# Varying an antibody Fv against an ArsR family transcriptional regulator

Target, an ArsR family transcriptional regulator: MRRLERVLQALADPTRRRILDLLAEGDLAAGEIAAHFPAISRPAVSQHLAVLREAGLVRERREGRRRIYQLEPEPLRELWEGWLARYQRFWDDRLASLKRLVESADWEGEGQEEDGGSRIPPDRGGS

Starting Fv, with heavy (HC) and light (LC) chains each numbered sequentially: VH: EVQLVQSGAEVKKPGASVKVSCKASGYTSTSDYIHWVRQAPGQGLEWIGYIQPYNGKTTYRRKFQGRVTMTADTSTSTVYMELSSLRSEDTAVYYCARGRSYARSRGRLDYWGQGTLVTVSS VL: DVQVTQSPSSLSASVGDRVTITCRSSQSVEIFKMLNFLSWYLHKPGKAPQLLIYEISKRASGVPDRFSGSGSGTDFTLTISSLQPEDFATYYCQQDFFGLLTFGQGTKVEIK

Modelled complex:
Amino acid sequence: MRRLERVLQALADPTRRRILDLLAEGDLAAGEIAAHFPAISRPAVSQHLAVLREAGLVRERREGRRRIYQLEPEPLRELWEGWLARYQRFWDDRLASLKRLVESADWEGEGQEEDGGSRIPPDRGGS
Amino acid sequence: EVQLVQSGAEVKKPGASVKVSCKASGYTSTSDYIHWVRQAPGQGLEWIGYIQPYNGKTTYRRKFQGRVTMTADTSTSTVYMELSSLRSEDTAVYYCARGRSYARSRGRLDYWGQGTLVTVSS
Amino acid sequence: DVQVTQSPSSLSASVGDRVTITCRSSQSVEIFKMLNFLSWYLHKPGKAPQLLIYEISKRASGVPDRFSGSGSGTDFTLTISSLQPEDFATYYCQQDFFGLLTFGQGTKVEIK
Repeated sequence: MRRLERVLQALADPTRRRILDLLAEGDLAAGEIAAHFPAISRPAVSQHLAVLREAGLVRERREGRRRIYQLEPEPLRELWEGWLARYQRFWDDRLASLKRLVESADWEGEGQEEDGGSRIPPDRGGS
Repeated sequence: EVQLVQSGAEVKKPGASVKVSCKASGYTSTSDYIHWVRQAPGQGLEWIGYIQPYNGKTTYRRKFQGRVTMTADTSTSTVYMELSSLRSEDTAVYYCARGRSYARSRGRLDYWGQGTLVTVSS
Repeated sequence: DVQVTQSPSSLSASVGDRVTITCRSSQSVEIFKMLNFLSWYLHKPGKAPQLLIYEISKRASGVPDRFSGSGSGTDFTLTISSLQPEDFATYYCQQDFFGLLTFGQGTKVEIK
């Protein structure tokens, strides 16, 4: 519960989201991360890393004098499983339904099957 | 070249515990992940969990939570998997396998140990 | 938990045949693509499993180009374009879902 709120707060910032994208591709030292954000001060990057670490989204290790950061996927999995997954069908169904409709020459009432409700309301699983 | 060498076959009675070792050589960073995967006779591969030796962080498949413990001794480049309260259905070949430290390749099992047969019989 | 189902459970084929194995997951790889990956492994009796394909379609080092992977969403395919004698084995798909791994039940490819 408190962890979910920390994760959501950490993800609200686009710089922190981009840091996570970088770390998904490889572990990086703090200086290597900072090099991707030349318009941001080094203390600001360090604060972003602190917020991500406090949310459990990154973990650090030492290699000599360097601090290496790695992405931790578990809090994102918990966010997905605990909240976001109930909205998955809403988006997937709407996009798939729209694609079929656009590609069909007939417009034959595509909503005769499945959950035509994917057009507007949120997920039927009810959140 | 990375090599993962496992301990030898074990025969155990129901209710006992078994501890299988996996020693890394060639080169494997303590930041890399060591996974454990098993295959019971006539069955497919089943993932058990992983450990990051550097910090001892583990993640276990829910089915094994409470029965499995993974540990690491970084001074000997060895990880261990202990399975307790053994049952006959735990009879299987147990493999260790390496994933890299970063998320994209953590579950990409590129090097495997030779396997350790654990037989549970009364 | 993620469920991963392979089809068929087994097949018989001759050297030179084109072989297709399918894999279906209960969780789309399109969700958080950076933390959701699909791979294929080969396993022969008495040997350790071997990584063949990762990230749906990328061949691991040393894997011949007769092996190819494809798919998206929840549906994936491993294709062996011209089956060789050393390809008779059991094949497994595997999804890495936010760090949790699930293997399919396997597809045994046998000589006809």

Every structure and binding outcome here is predicted, not measured.

## The heavy-chain loops and LC position 34

Problem: Assuming the HC Q52Y + HC Y102P variant were built, would it be expected to beat the starting design at binding the target?

Solution: Most likely, yes, and it becomes the running best. HC Y52 lies against target R59, replacing glutamine's hydrogen bonds to R59 and Q70. The pose shifts, and HC position 102 leaves target E25 and G26 for P73. An aromatic face can suit arginine, but neither substitution is tested alone.

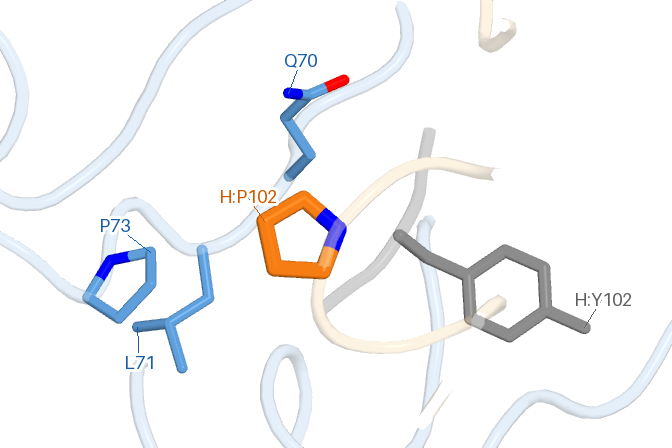
HC Y102P near target Q70, L71 and P73, with the old binder laid onto the new pose (old side chain gray, new orange, target blue). Here and below, any dashes link polar atoms that lie close in one sampled model; the text goes by what most predictions agree on, which may be fewer bonds.

Problem: Predict the consequence of HC K57R + LC M34F for target engagement.

Solution: Probably no change, so neither is kept. HC R57 retains lysine's salt bridge to target E74 and its closeness to positive R59. LC F34 still touches target A24, exchanging E25 for L71. Preserving charge at one site and hydrophobicity at the other plausibly explains the tie.

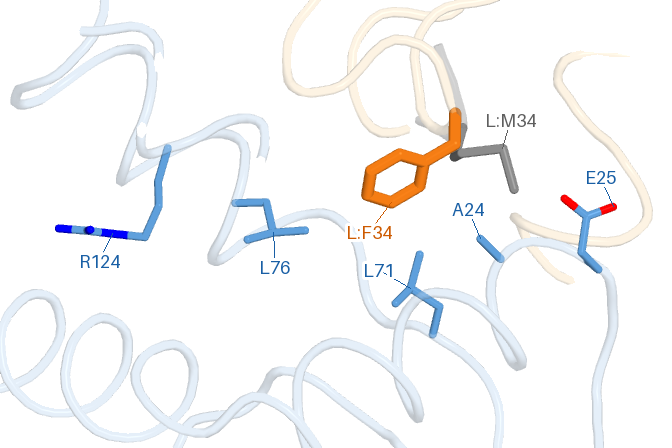
LC M34F with target A24, E25, L71 and L76.

Problem: Would HC A103K + LC F32L be a gain or a loss for binding?

Solution: A large predicted loss. HC A103 fits against target A24 and G26, whereas lysine finds no stable partner, and the pose moves. LC L32 keeps phenylalanine's contact with target W80. The likelier cause is a long, charged side chain replacing a small one.

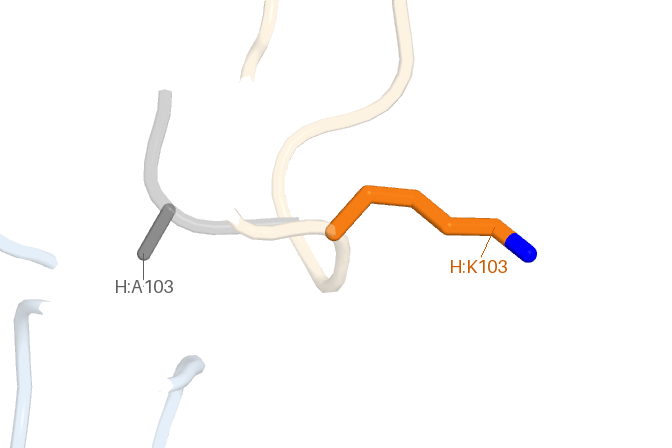
HC A103K, with the old binder laid onto the new pose and no target residue near enough to draw.

Problem: If built, would HC R104S + LC G99L be expected to outbind the running best?

Solution: Probably not; they would be even. HC S104 gives up most contact with target D27 but removes a positive charge near R61. LC L99 settles against target P73, which glycine only grazes. These effects may cancel.

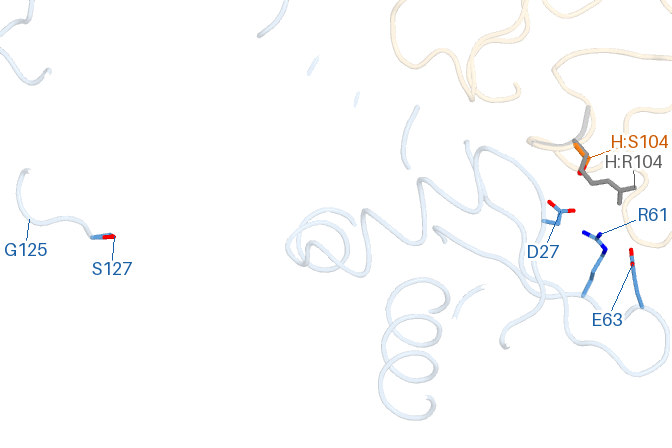
HC R104S with target D27, R61 and E63.

Problem: Predict how HC S29H + HC R106N affects target engagement.

Solution: Probably much weaker engagement. HC R106 forms a salt bridge with target E25 and hydrogen bonds to the A24 and E25 backbone. Asparagine, shorter and neutral, keeps none of these. HC position 29 only brushes target E63 either way, so suspicion falls on the missing arginine.

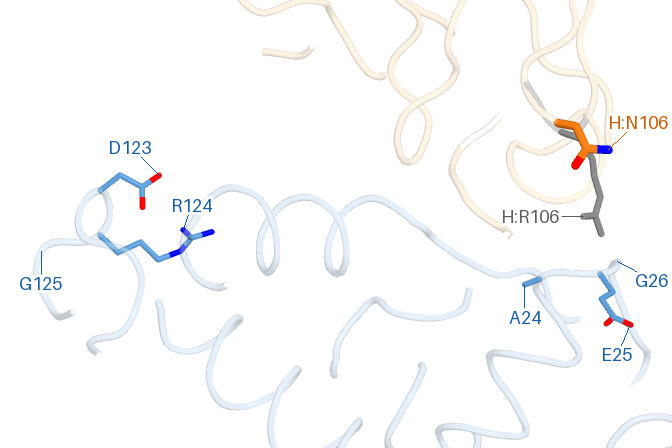
HC R106N with target A24, E25 and G26.

Problem: Is LC M34Y + LC F97D a gain or a loss for binding?

Solution: Neither, by prediction. LC Y34 covers target A24 and E25 as methionine does. LC D97 abandons target R77 and W80 and sits near negative E81, which looks costly. However, LC F98 picks up target W80, perhaps compensating.

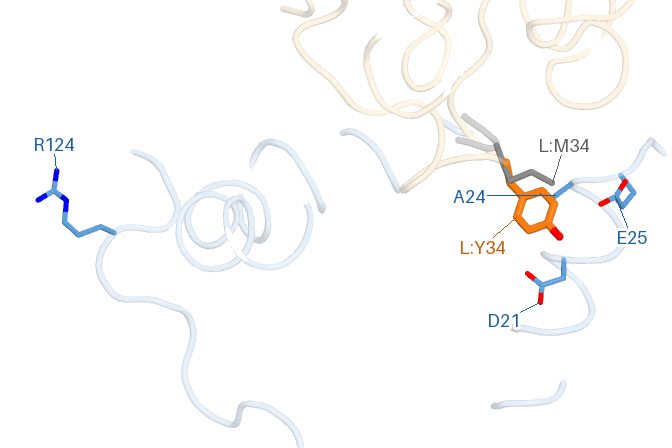
LC M34Y with target D21, A24 and E25.

Problem: Is an HC P102G + LC M34G variant predicted to beat the running best at binding?

Solution: Yes, and both substitutions carry forward. The glycines make little contact, surrendering the packing of HC P102 on target P73 and of LC M34 on target A24 and E25. In the shifted pose, HC S31 and S101 reach target R61, while HC A103 meets target L71. Added flexibility or reduced bulk may let other residues seat better.

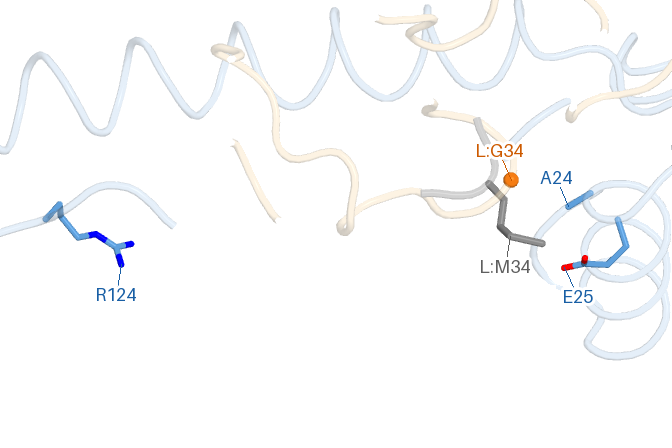
LC M34G with target A24, E25 and R124.

## Around target R59, R61 and R77

Problem: What does HC Y54I + LC F98Q do to predicted target engagement?

Solution: It probably weakens it greatly. In the running best, HC Y54 rests on target R61 and hydrogen-bonds to the R62 backbone, while LC F98 lies across target P73, L76 and R77. Losing both rings could loosen two separate patches, but the variant cannot be placed reliably, so its contacts are unknown.

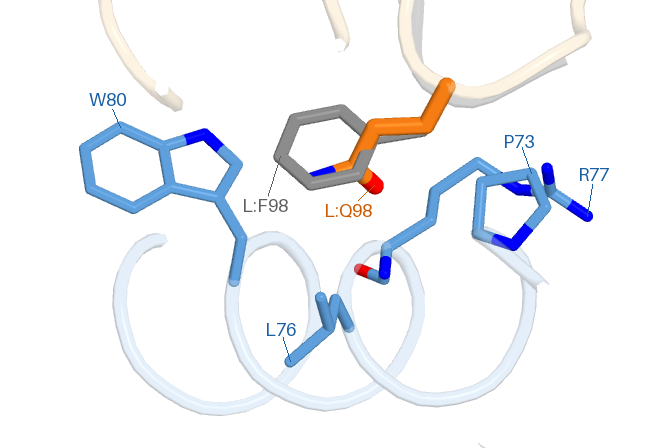
LC F98Q laid onto the earlier design's pose, with target P73, L76, R77 and W80.

Problem: Would binding gain or lose from HC K57D + LC L35M?

Solution: Neither is expected. Reversing the charge at HC position 57 trades a salt bridge with target E74 for one with R59. With both charges nearby, either sign apparently finds a partner. LC M35 preserves leucine's hydrophobic contacts with target L71, P73 and L76.

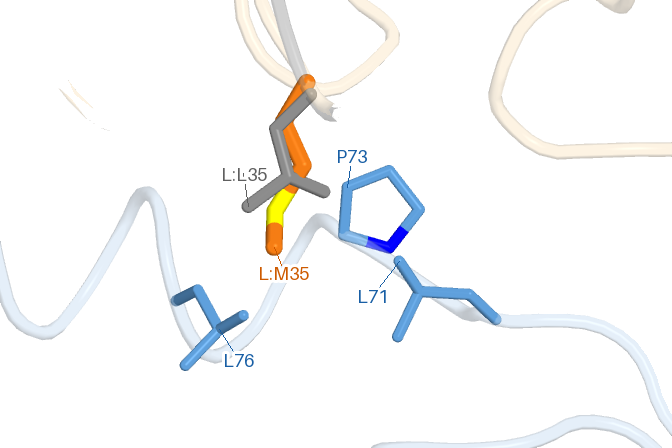
LC L35M with target L71, P73 and L76.

Problem: Assuming HC Y52D + HC K57R were built, would it be expected to outbind the running best?

Solution: Probably not; it would fall far short. HC Y52 leans on target R59 and hydrogen-bonds to Q70, while aspartate scarcely reaches Q70. HC R106 also loses its bond to target Q70. Since HC K57R preserves its contacts and appears in an earlier tie, removing the tyrosine is the likelier cause.

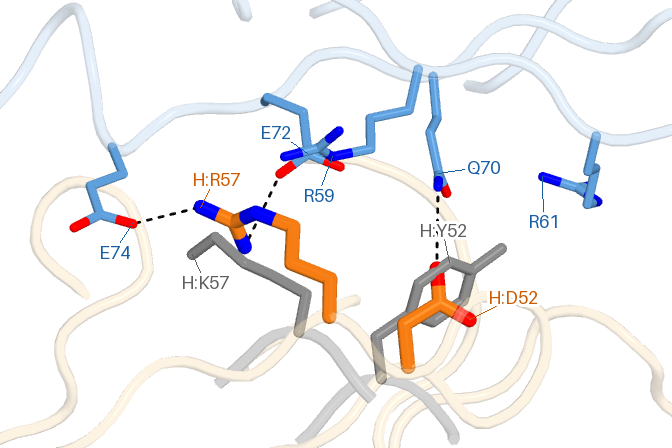
HC Y52D + HC K57R with target R59, Q70 and E74.

Problem: Predict the consequence of HC S31R + HC S101G for engagement.

Solution: Probably far weaker engagement. HC R31 adds contact with target E63 and a hydrogen bond to the R62 backbone, but brings positive charge beside R61. HC G101 lacks the hydroxyl that bonds to target D27 and R61. Repulsion, lost hydrogen bonds or both may outweigh the additions.

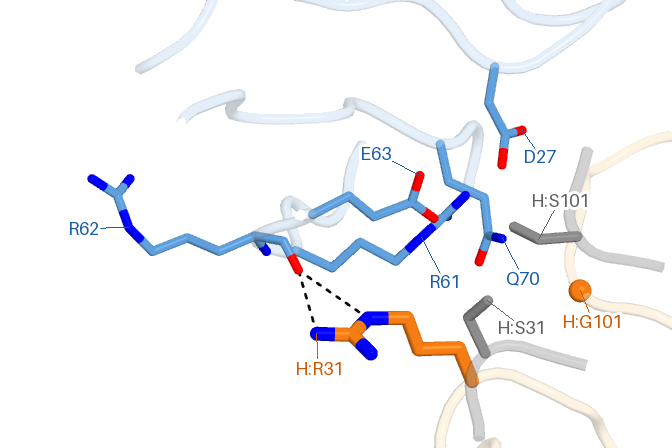
HC S31R + HC S101G with target D27, R61, R62 and E63.

Problem: Would HC Y54E + LC L100Q be a gain or a loss for binding?

Solution: A large computed loss. Glutamate might seem a natural partner for target R61, yet HC E54 hardly contacts it and loses tyrosine's bond to the R62 backbone. LC Q100 still meets target R77. This suggests that charge cannot replace the ring's reach and surface, though the LC substitution may contribute.

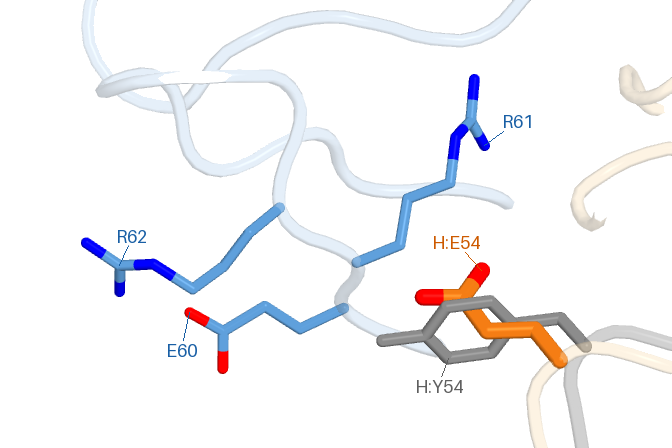
HC Y54E with target E60, R61 and R62.

Problem: Is the HC Y52G + LC L100V variant predicted to outdo the running best at binding the target?

Solution: No; it is expected to trail by a wide margin. With no side chain, HC G52 loses target R59 and Q70, and HC A103 slips off target L71. LC V100 stays against target R77, so the missing tyrosine again seems responsible.

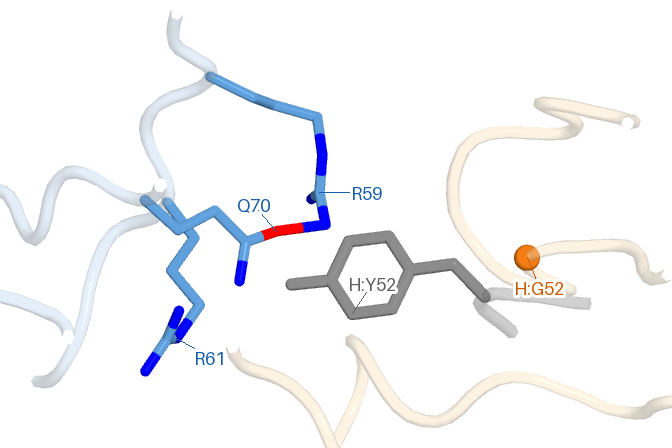
HC Y52G with target R59, R61 and Q70.

## Target A24, L71 and R77

Problem: Predict the effect of HC A103P + LC L100E on engagement.

Solution: Probably much weaker engagement. Beforehand, HC A103 nestles against target A24 and L71, and LC L100 against target R77. Proline may distort the loop, or glutamate may replace leucine's packing poorly. No dependable pose emerges to separate these possibilities.

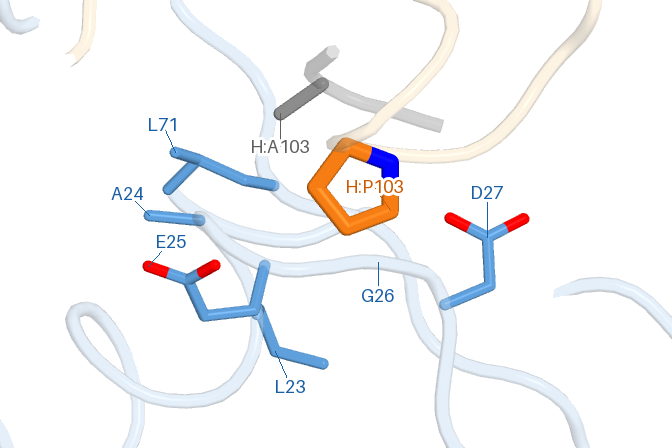
HC A103P laid onto the earlier design's pose, with target A24, G26 and L71.

## The target's strands and the light-chain loops

Problem: Is HC Y52R + LC F97Y a gain or a loss for binding?

Solution: A predicted loss. HC R52 keeps the hydrogen bond to target Q70 but leaves R59 and approaches positive R61. HC Y33, Y54 and R106 also lose hydrogen bonds. LC Y97 gains packing on target R77 and a bond to E81, apparently too little to compensate.

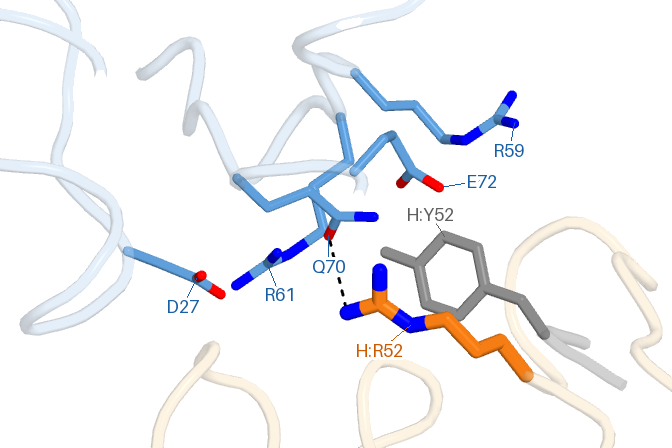
HC Y52R with target R59, R61 and Q70.

Problem: If HC N55D + LC I31L were built, would it be expected to beat the running best at binding?

Solution: Most likely, yes, and it takes over as the running best. HC N55 only grazes target R59, whereas the similarly sized aspartate forms a salt bridge with it. LC position 31 has no lasting contact either way. The new charge pair is the natural explanation, although no variant isolates it.

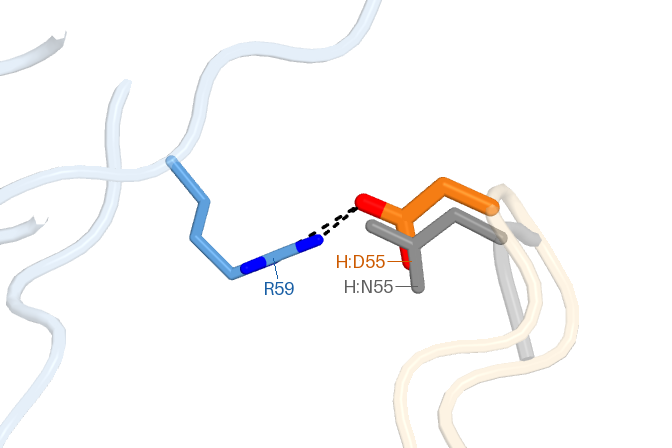
HC N55D with target R59.

Problem: Predict what HC S31W + LC L35V does to target engagement.

Solution: Probably no change, so the running best stands. HC W31 keeps target R61 and extends to E63, while the shorter LC V35 largely withdraws from target P73 and L76. Packing gained at one patch may offset packing lost at the other.

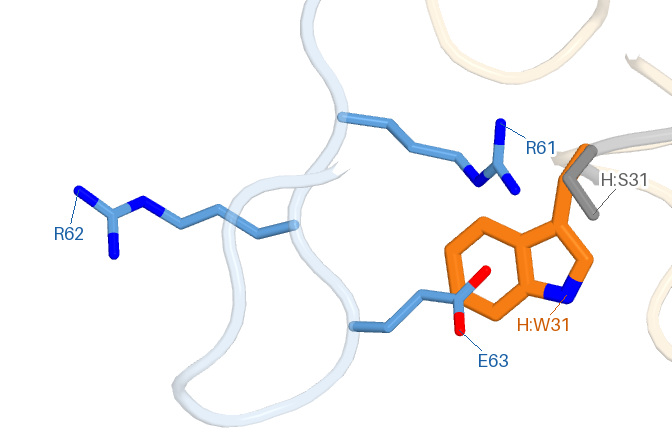
HC S31W with target R61, R62 and E63.

## The whole interface

The overall best carries HC Q52Y + HC N55D + HC Y102G + LC I31L + LC M34G. It is predicted to bind far better than the start, with a confidently modelled interface.

Its sequence: VH: EVQLVQSGAEVKKPGASVKVSCKASGYTSTSDYIHWVRQAPGQGLEWIGYIYPYDGKTTYRRKFQGRVTMTADTSTSTVYMELSSLRSEDTAVYYCARGRSGARSRGRLDYWGQGTLVTVSS VL: DVQVTQSPSSLSASVGDRVTITCRSSQSVELFKGLNFLSWYLHKPGKAPQLLIYEISKRASGVPDRFSGSGSGTDFTLTISSLQPEDFATYYCQQDFFGLLTFGQGTKVEIK

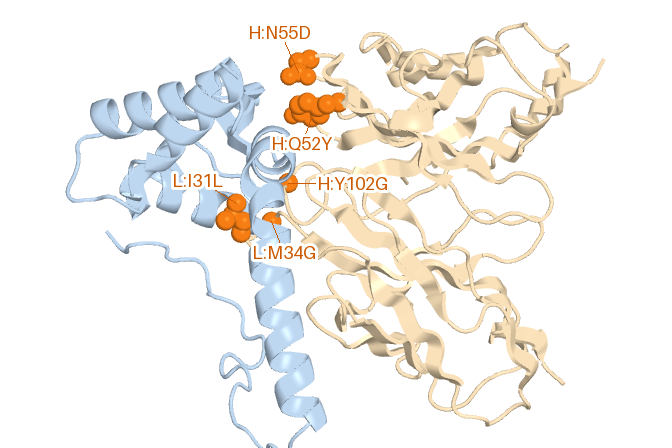
The final complex, with the target pale blue, the binder pale orange and side chains that differ from the start as orange spheres.

Along the target's strands, the predictions favor tyrosines at HC 52 and 54, facing target Q70 and R61, and aspartate at HC 55 opposite target R59. In the third HC loop, they favor a hydrogen-bonding serine at 101, glycine at 102, a small alanine at 103 against target A24 and L71, and arginine's long reach at 106. Across target P73, L76, R77 and W80, the favored design places hydrophobic LC F32, L35, F97, F98 and L100, with glycine at LC 34.

HC 57 appears to accept either charge, and HC 104 and LC 97 also look tolerant. The predictions argue against removing either of those HC tyrosines, adding positive charge beside target R61, or putting lysine or proline at HC 103. Because the substitutions come in pairs, each single-position preference remains an inference.